# Fitting a minibinder to a universal stress protein

A strand offers backbone hydrogen bonds, but the surface around it mixes greasy side chains with charged ones. Which side chains should a binder bring when it pairs with that strand? This is the problem posed by the target, a nucleotide-binding universal stress protein of the UspA family from Microbacteriaceae.

Target sequence: METHSSVSPPIVCGVDGSDESKRALHEAATLARALETRLEVVMAWQHSTSMYDAYFPAPEQSPKVVAYTTLQELVTAEFGQTVPDWVHLRAQAGHAGTVLVEAARDAAMLVIGSRGLSGLASPFLGSVSLYCATQAPCPVLVVRPDSGDAHRR

Starting minibinder, 93 residues: MKKEVFIIFAVSFLVDGTEYILFRTIPLQLTEEEVKNQDFSEEEKEAIKKMRIRTVKEAKEFMEVYKDNNITDIKLTISAVIDGKVILLAEIN

Folding the sequences together gives this model.
């Protein structure tokens, strides 16, 4: 019987592949270990016909596949080749704020990086962060690097 | 006219130079004037007090994970969001 994975509220971490989301993932993993609960790593994706698709015709890969591949790379960088069974990846279509709030419905905490999810100049309250702050049913933790590179590796 | 207003309780701090912001919210029904004047009912004041205490407690528990790091610049802010605008209500260092 797998007791600790089915009853505890998970930690949910929103990622977009940026350095900020890598740090957010590290903090989310720390929390999930401390609480002995699951980690749900969630990436929102949308269908796109971006200018890059028009100028750089790469092999056809759906945005969903790209999102999942990015999730795998992030999780491998954090956990190594053997990903713990308490870490779950989810690539979900939709607006990032909506996706994250829905994923966090039963979560202990929602962890996000400020620049990776919105790119807004506001220190706290970019559009995605504001949406999560007002709509999430759990505490929201935002991880923001300072303006220097003292925390880069 | 009363509108849905979110009161945001945010504890920010630096861990070795990286900023962390932990926040929670409560929804209240308030007019813009009530927000600007901080004219809250006793029930609303109690809800605000309880969530402030809860948010600080949760932030302290999170900071304990980093007790061996250099934690600085601990600050609590309380803000109201009305019609997508953010109004600062209090800042406590």
């Amino acid at each position: 019987m797998e007791t600790h994975s089915s009853v505890s509220p998970p930690i949910v971490c929103g990622v977009d592949g940026s350095d900020e989301s890598k740090r957010a993932l590290h903090e989310a993993a720390t929390l999930a270990r401390a609480l002995e609960t699951r980690l749900e790593v969630v990436m929102a994706w949308q269908h796109s016909t971006s200018m890059y698709d028009a100028y750089f015709p790469a092999p056809e890969q759906s945005p969903k596949v790209v999102a999942y591949t990015t999730l795998q790379e992030l999780v491998t960088a954090e956990f190594g080749q053997t990903v713990p069974d308490w870490v779950h990846l989810r690539a979900q279509a939709g607006h990032a704020g909506t996706v994250l709030v829905e994923a966090a419905r039963d979560a202990a905490m929602l962890v996000i990086g400020s620049r990776g999810l919105s790119g807004l100049a506001s220190p706290f309250l970019g559009s995605v962060s504001l949406y999560c702050a007002t709509q999430a049913p759990c505490p929201v933790l935002v991880v923001r690097p300072d303006s220097g590179d003292a925390h880069r590796r | 006219m009363k509108k849905e207003v979110f009161i945001i309780f945010a504890v920010s701090f630096l861990v070795d130079g990286t900023e962390y912001i932990l926040f929670r919210t409560i929804p209240l029904q308030l007019t813009e004037e009530e927000v600007k004047n901080q004219d809250f009912s006793e029930e609303e004041k109690e809800a605000i007090k309880k969530m402030r205490i809860r948010t600080v407690k949760e932030a302290k528990e999170f900071m304990e994970v980093y007790k061996d790091n250099n934690i600085t610049d601990i600050k609590l802010t309380i803000s109201a969001v009305i019609d997508g605008k953010v109004i600062l209500l209090a800042e406590i260092n």

The binder's second strand pairs with the target's Val140, Val142 and Arg144, while its second helix rests near the target's Glu27 and Leu31. Each mutant alters the binder and is compared with its parent, the best design so far. All structures and binding effects here are predicted, not measured.

## 1. Phe6Thr

What happens when Phe6Thr puts a small polar residue in the binder's first strand?

The mutant is less likely to bind, by the model. Threonine still touches target Thr134, as the ring does, but binder Thr25 loses its hydrogen bond to the backbone of target Ala133, and binder Val81 leaves target Leu130. These indirect losses may explain the decline. Phe6 stays.

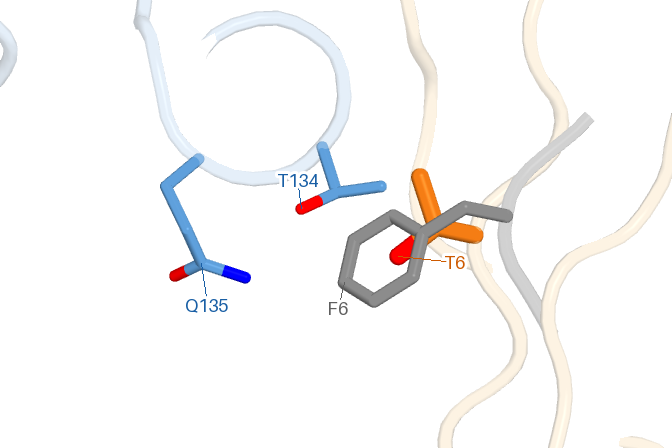
Phe6Thr beside target Thr134 and Gln135, with the old side chain gray, the new one orange and target residues blue. Dashes in these pictures mark polar contacts in a single prediction; the text counts only contacts that most of the models share.

## 2. Glu19Gln

How does Glu19Gln, which removes a charge from the second strand, fare?

It is about level by the score. A side-chain hydrogen bond and packing replace the salt bridge to target Arg144, and the backbone pairing survives. Elsewhere, binder Phe23 reaches target Leu125 while binder Val81 loses target Leu130. The charge appears dispensable, but the parent stands.

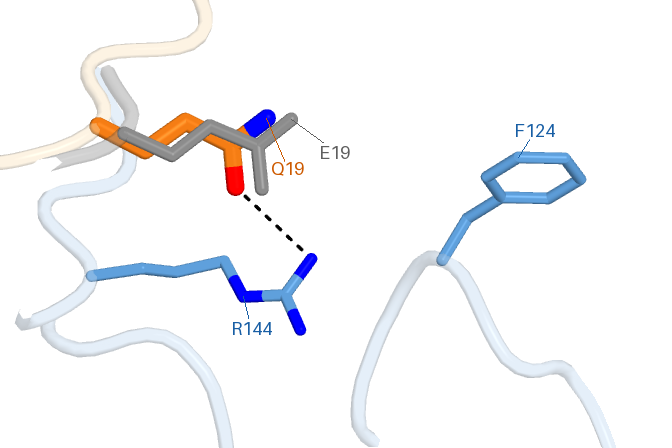
Glu19Gln with target Phe124 and Arg144.

## 3. Tyr20Phe

What follows when Tyr20Phe removes a hydroxyl from the same strand?

This mutant is far more likely to bind, by the model, and becomes the parent. The hydrogen bond to target Glu27 disappears, while the ring still lies against the target's Glu27, Leu141 and Val143. In this partly greasy spot, stripping water from a hydroxyl may cost more than its hydrogen bond repays.

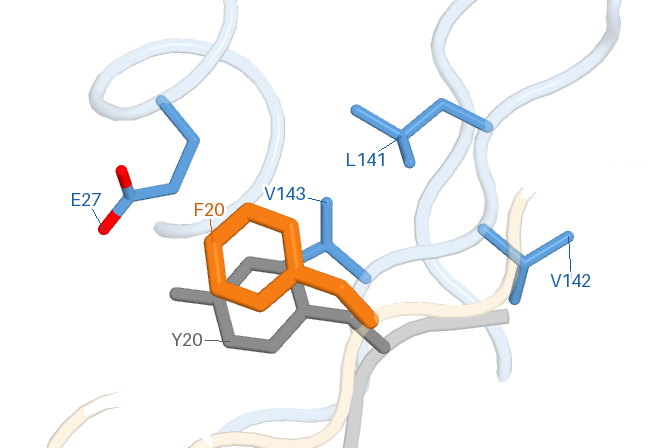
Tyr20Phe among target Glu27, Leu141 and Val143.

## 4. Glu19Ala

What does shortening the side chain with Glu19Ala do?

The modelled chance of binding hardly moves, so the parent is kept. Alanine gives up the salt bridge but retains packing and a backbone hydrogen bond with target Arg144. This suggests that strand pairing matters more here than charge.

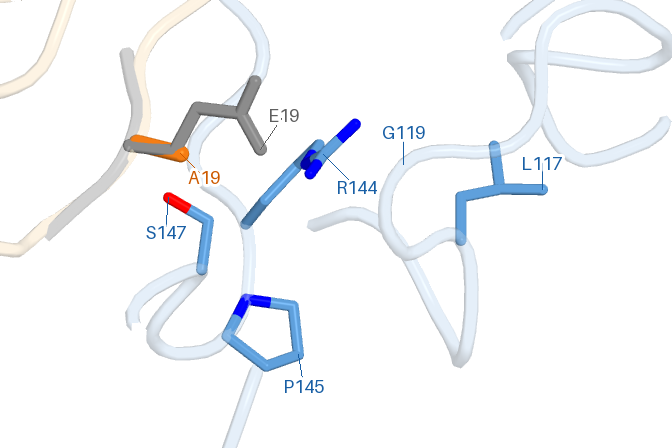
Glu19Ala near target Arg144 and Pro145.

## 5. Glu19Tyr

And if Glu19Tyr puts a ring there?

The mutant is roughly equal by the score, and Glu19 remains. Tyrosine loses the salt bridge, keeps the backbone bond and rests against target Arg144 and Asp146. Binder Leu14 and Gly17 also engage that aspartate, and binder Leu22 meets target Pro139. Extra contacts need not improve a design.

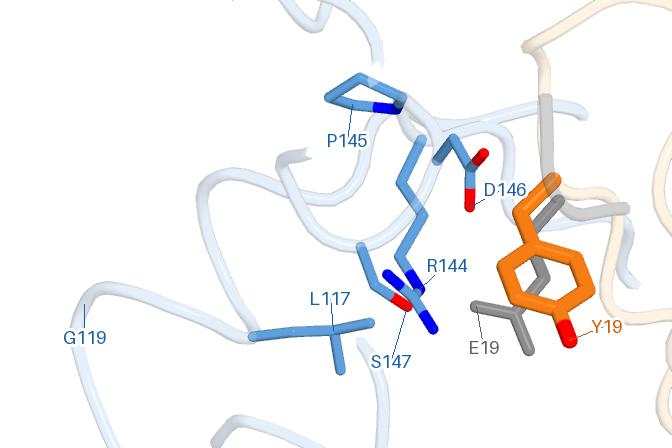
Glu19Tyr with target Arg144, Pro145 and Asp146.

## 6. Ala10Ile

How does added bulk in the first strand, from Ala10Ile, affect the design?

It is inferior by the score and is dropped. Alanine has no lasting contact with the target, and isoleucine only grazes target Pro123, while binder Ile21 gains packing against target Val142. These contacts do not explain the decline.

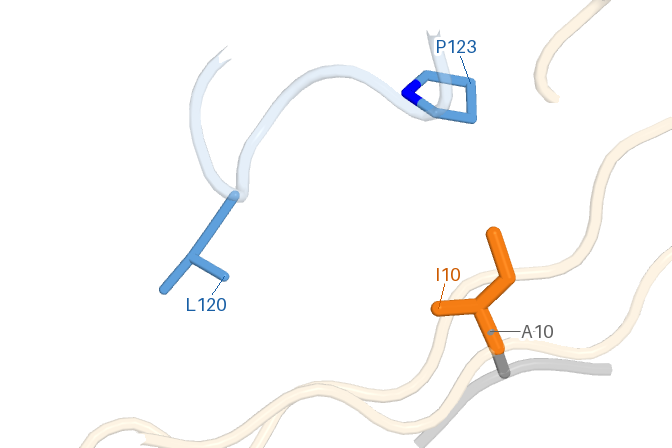
Ala10Ile near target Leu120 and Pro123.

## 7. Leu22Glu

What comes of placing an acid in the second strand with Leu22Glu?

By the model, binding becomes far less likely, so leucine stays. Both side chains lie against target Met109, but glutamate brings a carboxylate to that nonpolar surface and gains no salt bridge. The penalty probably comes from shielding an unpaired charge from water.

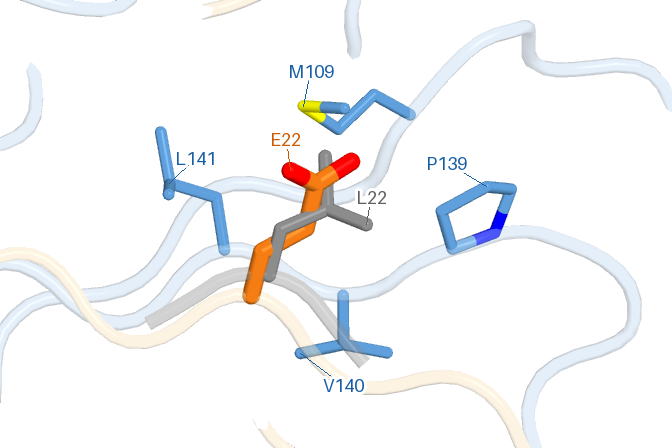
Leu22Glu beside target Met109, Pro139 and Leu141.

## 8. Val65Lys

How does the binder's second helix respond to Val65Lys?

The mutant is far inferior by the score and is set aside. Valine fits against target Leu31 and Ala34, whereas lysine keeps only the leucine contact. A compact hydrophobic residue seems to suit this face of the target helix better than a long, charged one.

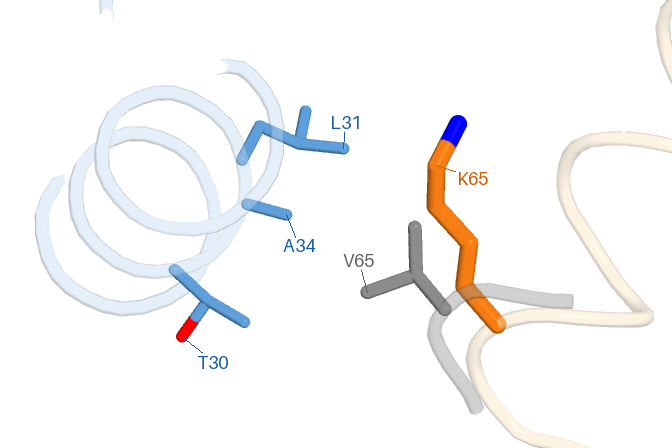
Val65Lys with target Thr30, Leu31 and Ala34.

## 9. Phe20Trp

What happens when Phe20Trp enlarges the ring at binder position 20?

The design is far less likely to bind, by the model, and Phe20 stays. Tryptophan meets the same target residues, Glu27, Leu141 and Val143, and binder Thr25 adds packing on target Ala133. No lost contact accounts for the result; the larger ring may fit poorly between the target's helix and strand.

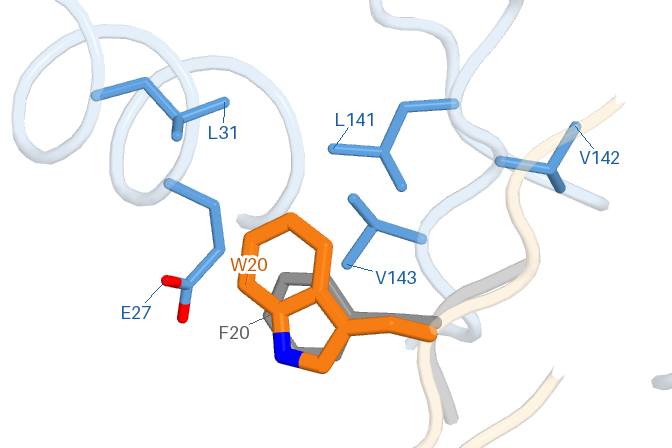
Phe20Trp among target Glu27, Leu31, Leu141 and Val143.

## 10. Leu22Ala

How does Leu22Ala, smaller but still nonpolar, compare?

By the score it is inferior, so the parent holds. Alanine loses leucine's contact with target Met109 and only brushes target Val140 and Leu141. Binder Thr25 gains packing on target Ala133, apparently without making up the loss. Reach seems to matter here as well as hydrophobicity.

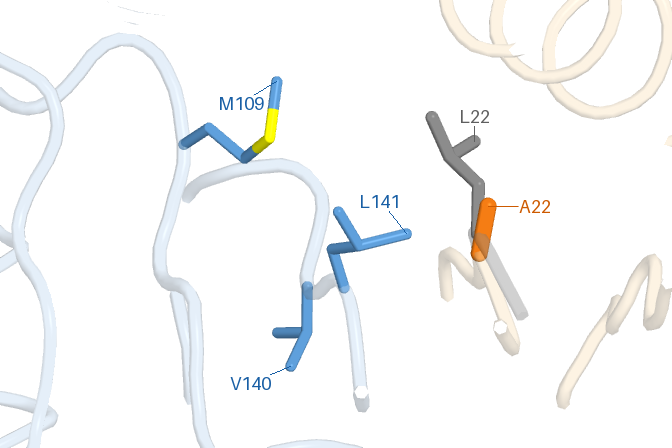
Leu22Ala near target Met109, Val140 and Leu141.

## 11. Thr25Ser

What does Thr25Ser do by removing a methyl group farther along the second strand?

The mutant is superior by the score and becomes the parent, carrying Tyr20Phe with it. Threonine hydrogen-bonds to the backbone of target Ala133; serine also bonds to that of target Thr134. Binder Ile8 now touches target Thr134, and binder Leu22 touches target Pro139. Losing the methyl may let the hydroxyl and its neighbors settle more closely.

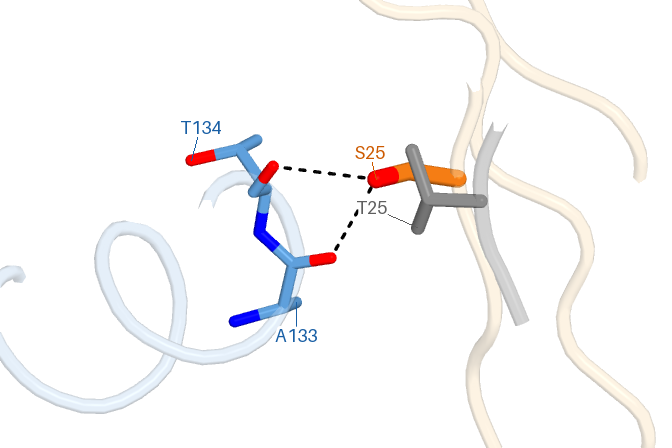
Thr25Ser beside target Ala133 and Thr134.

## 12. Phe6Asn

What results when Phe6Asn exchanges a first-strand ring for an amide?

Binding is about as likely as before, by the model, and Phe6 is retained. Either residue rests on target Thr134. A ring therefore seems unnecessary here. Threonine's poorer showing comes from a different parent, so it may reflect either its branched shape or its surroundings.

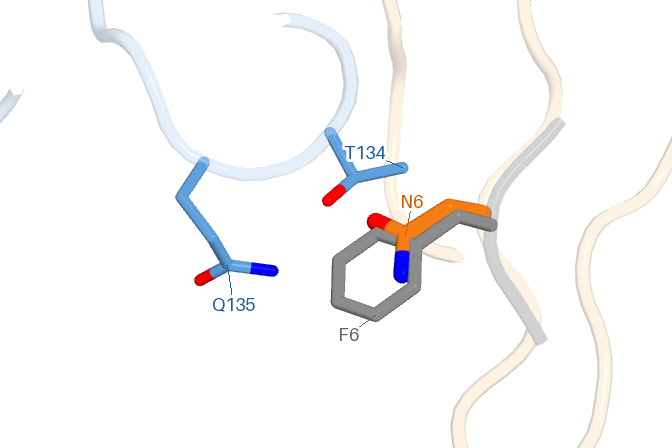
Phe6Asn with target Thr134 and Gln135.

## 13. Phe23Trp

How does the second strand take a larger ring through Phe23Trp?

The model makes this mutant less likely to bind, and it is not kept. Both rings contact target Leu125, Ala133 and Val142, and the backbone bond to target Val140 persists. Binder Ile8, however, loses target Thr134, suggesting that the added bulk disturbs nearby packing.

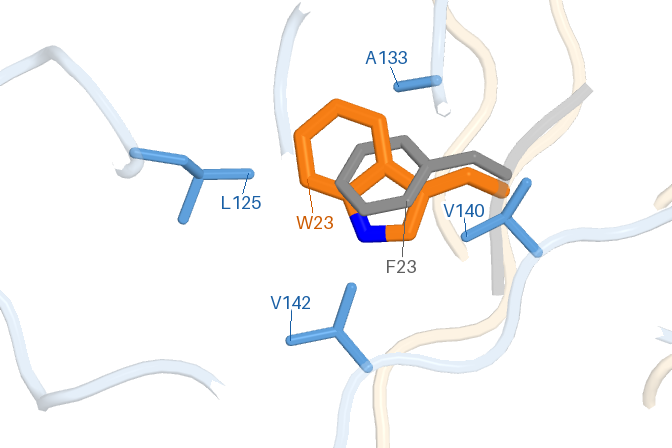
Phe23Trp among target Leu125, Ala133, Val140 and Val142.

## 14. Phe20Lys

What happens when Phe20Lys sets a positive charge beside target Glu27?

The mutant is inferior by the score, leaving the parent in place. Lysine forms a salt bridge with that glutamate but gives up the ring's contacts with target Leu141 and Val143. Binder Thr18, Phe23 and Tyr66 also lose touch with target Arg23, Leu125 and Thr30, respectively. As with tyrosine, a polar bond seems worth less here than a well-fitted, wholly nonpolar ring.

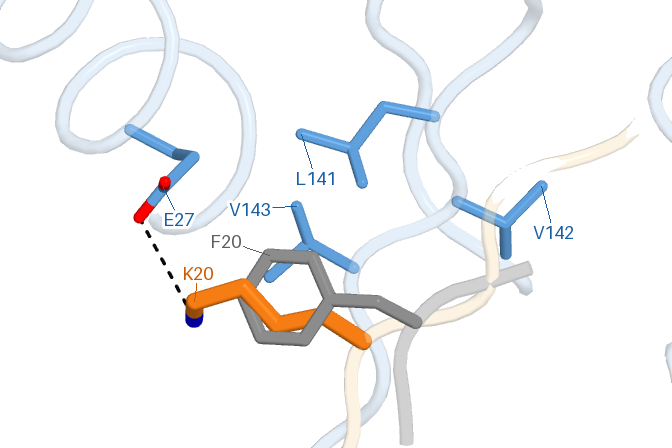
Phe20Lys with target Glu27, Leu141 and Val143.

## 15. Leu22Phe

How does an aromatic residue fare at binder position 22, in Leu22Phe?

It is comparable by the score, and leucine stays. Leucine touches target Pro139 in this parent, while phenylalanine also reaches target Met109. Meanwhile, binder Phe20 loses target Val143 and binder Arg24 loses target Cys138, so gains and losses may cancel.

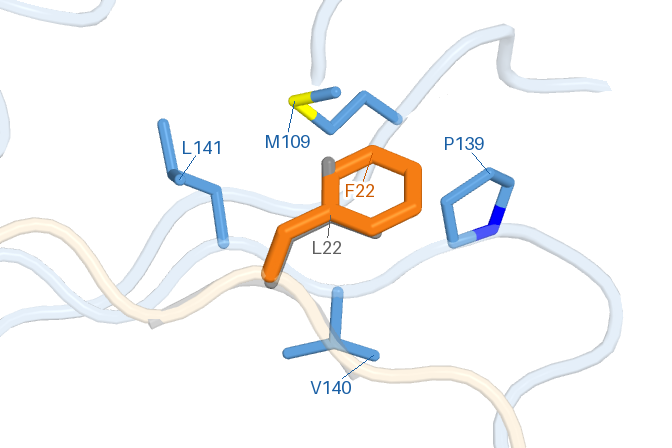
Leu22Phe beside target Met109 and Pro139.

## 16. Val86Tyr

What does Val86Tyr change in the binder's fourth strand?

The likelihood of binding is essentially unchanged, by the model, and the parent remains. Valine rests against target Phe124, whereas tyrosine only skims target Pro123, Leu125 and Leu130. This loop contact appears to contribute little.

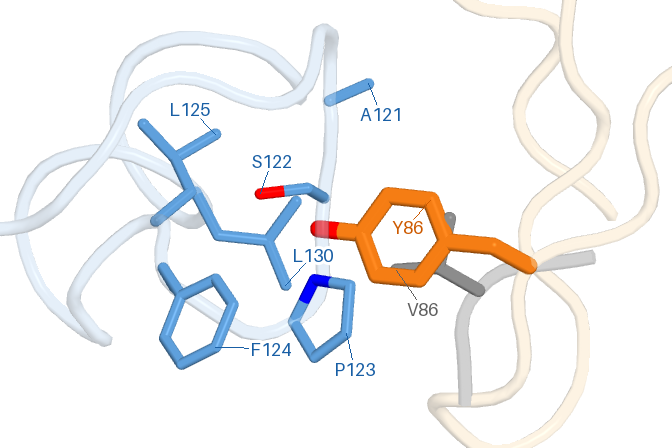
Val86Tyr near target Pro123, Phe124, Leu125 and Leu130.

## What the target asks of a binder

The best design is Tyr20Phe + Thr25Ser. It is far superior to the start by the score, and its interface is predicted with confidence.

Final sequence: MKKEVFIIFAVSFLVDGTEFILFRSIPLQLTEEEVKNQDFSEEEKEAIKKMRIRTVKEAKEFMEVYKDNNITDIKLTISAVIDGKVILLAEIN

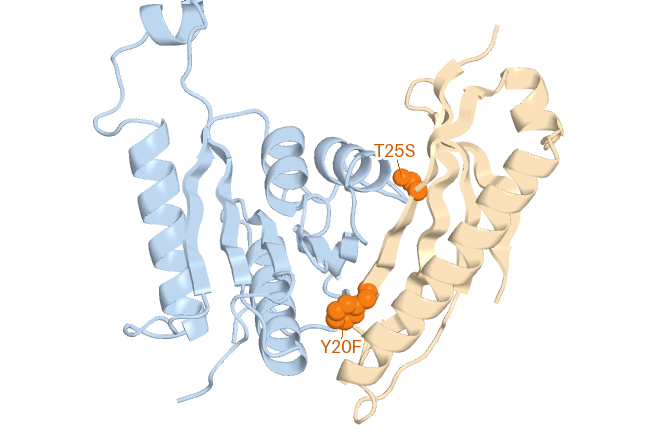
The final complex, with the target pale blue, the binder pale orange and the side chains from Tyr20Phe + Thr25Ser as orange spheres.

The predictions favor a strand paired through binder positions 19, 21 and 23 with target Arg144, Val142 and Val140, supported by well-sized nonpolar side chains. On the binder, that means phenylalanine at 20 against target Leu141 and Val143, phenylalanine at 23 against target Ala133 and Val142, and leucine or phenylalanine at 22 near target Met109 and Pro139. Valine at binder position 65 suits target Leu31 and Ala34, and serine at binder position 25 suits the backbone of target Ala133 and Thr134.

Binder position 19 accepts varied side chains, 86 tolerates tyrosine and 6 tolerates asparagine. The predictions disfavor lysine at 20 or 65, glutamate or alanine at 22, tyrosine at 20, tryptophan at 20 or 23, threonine at 6 and isoleucine at 10. On the greasy parts of this site, they reward nonpolar fit over an added hydrogen bond or salt bridge.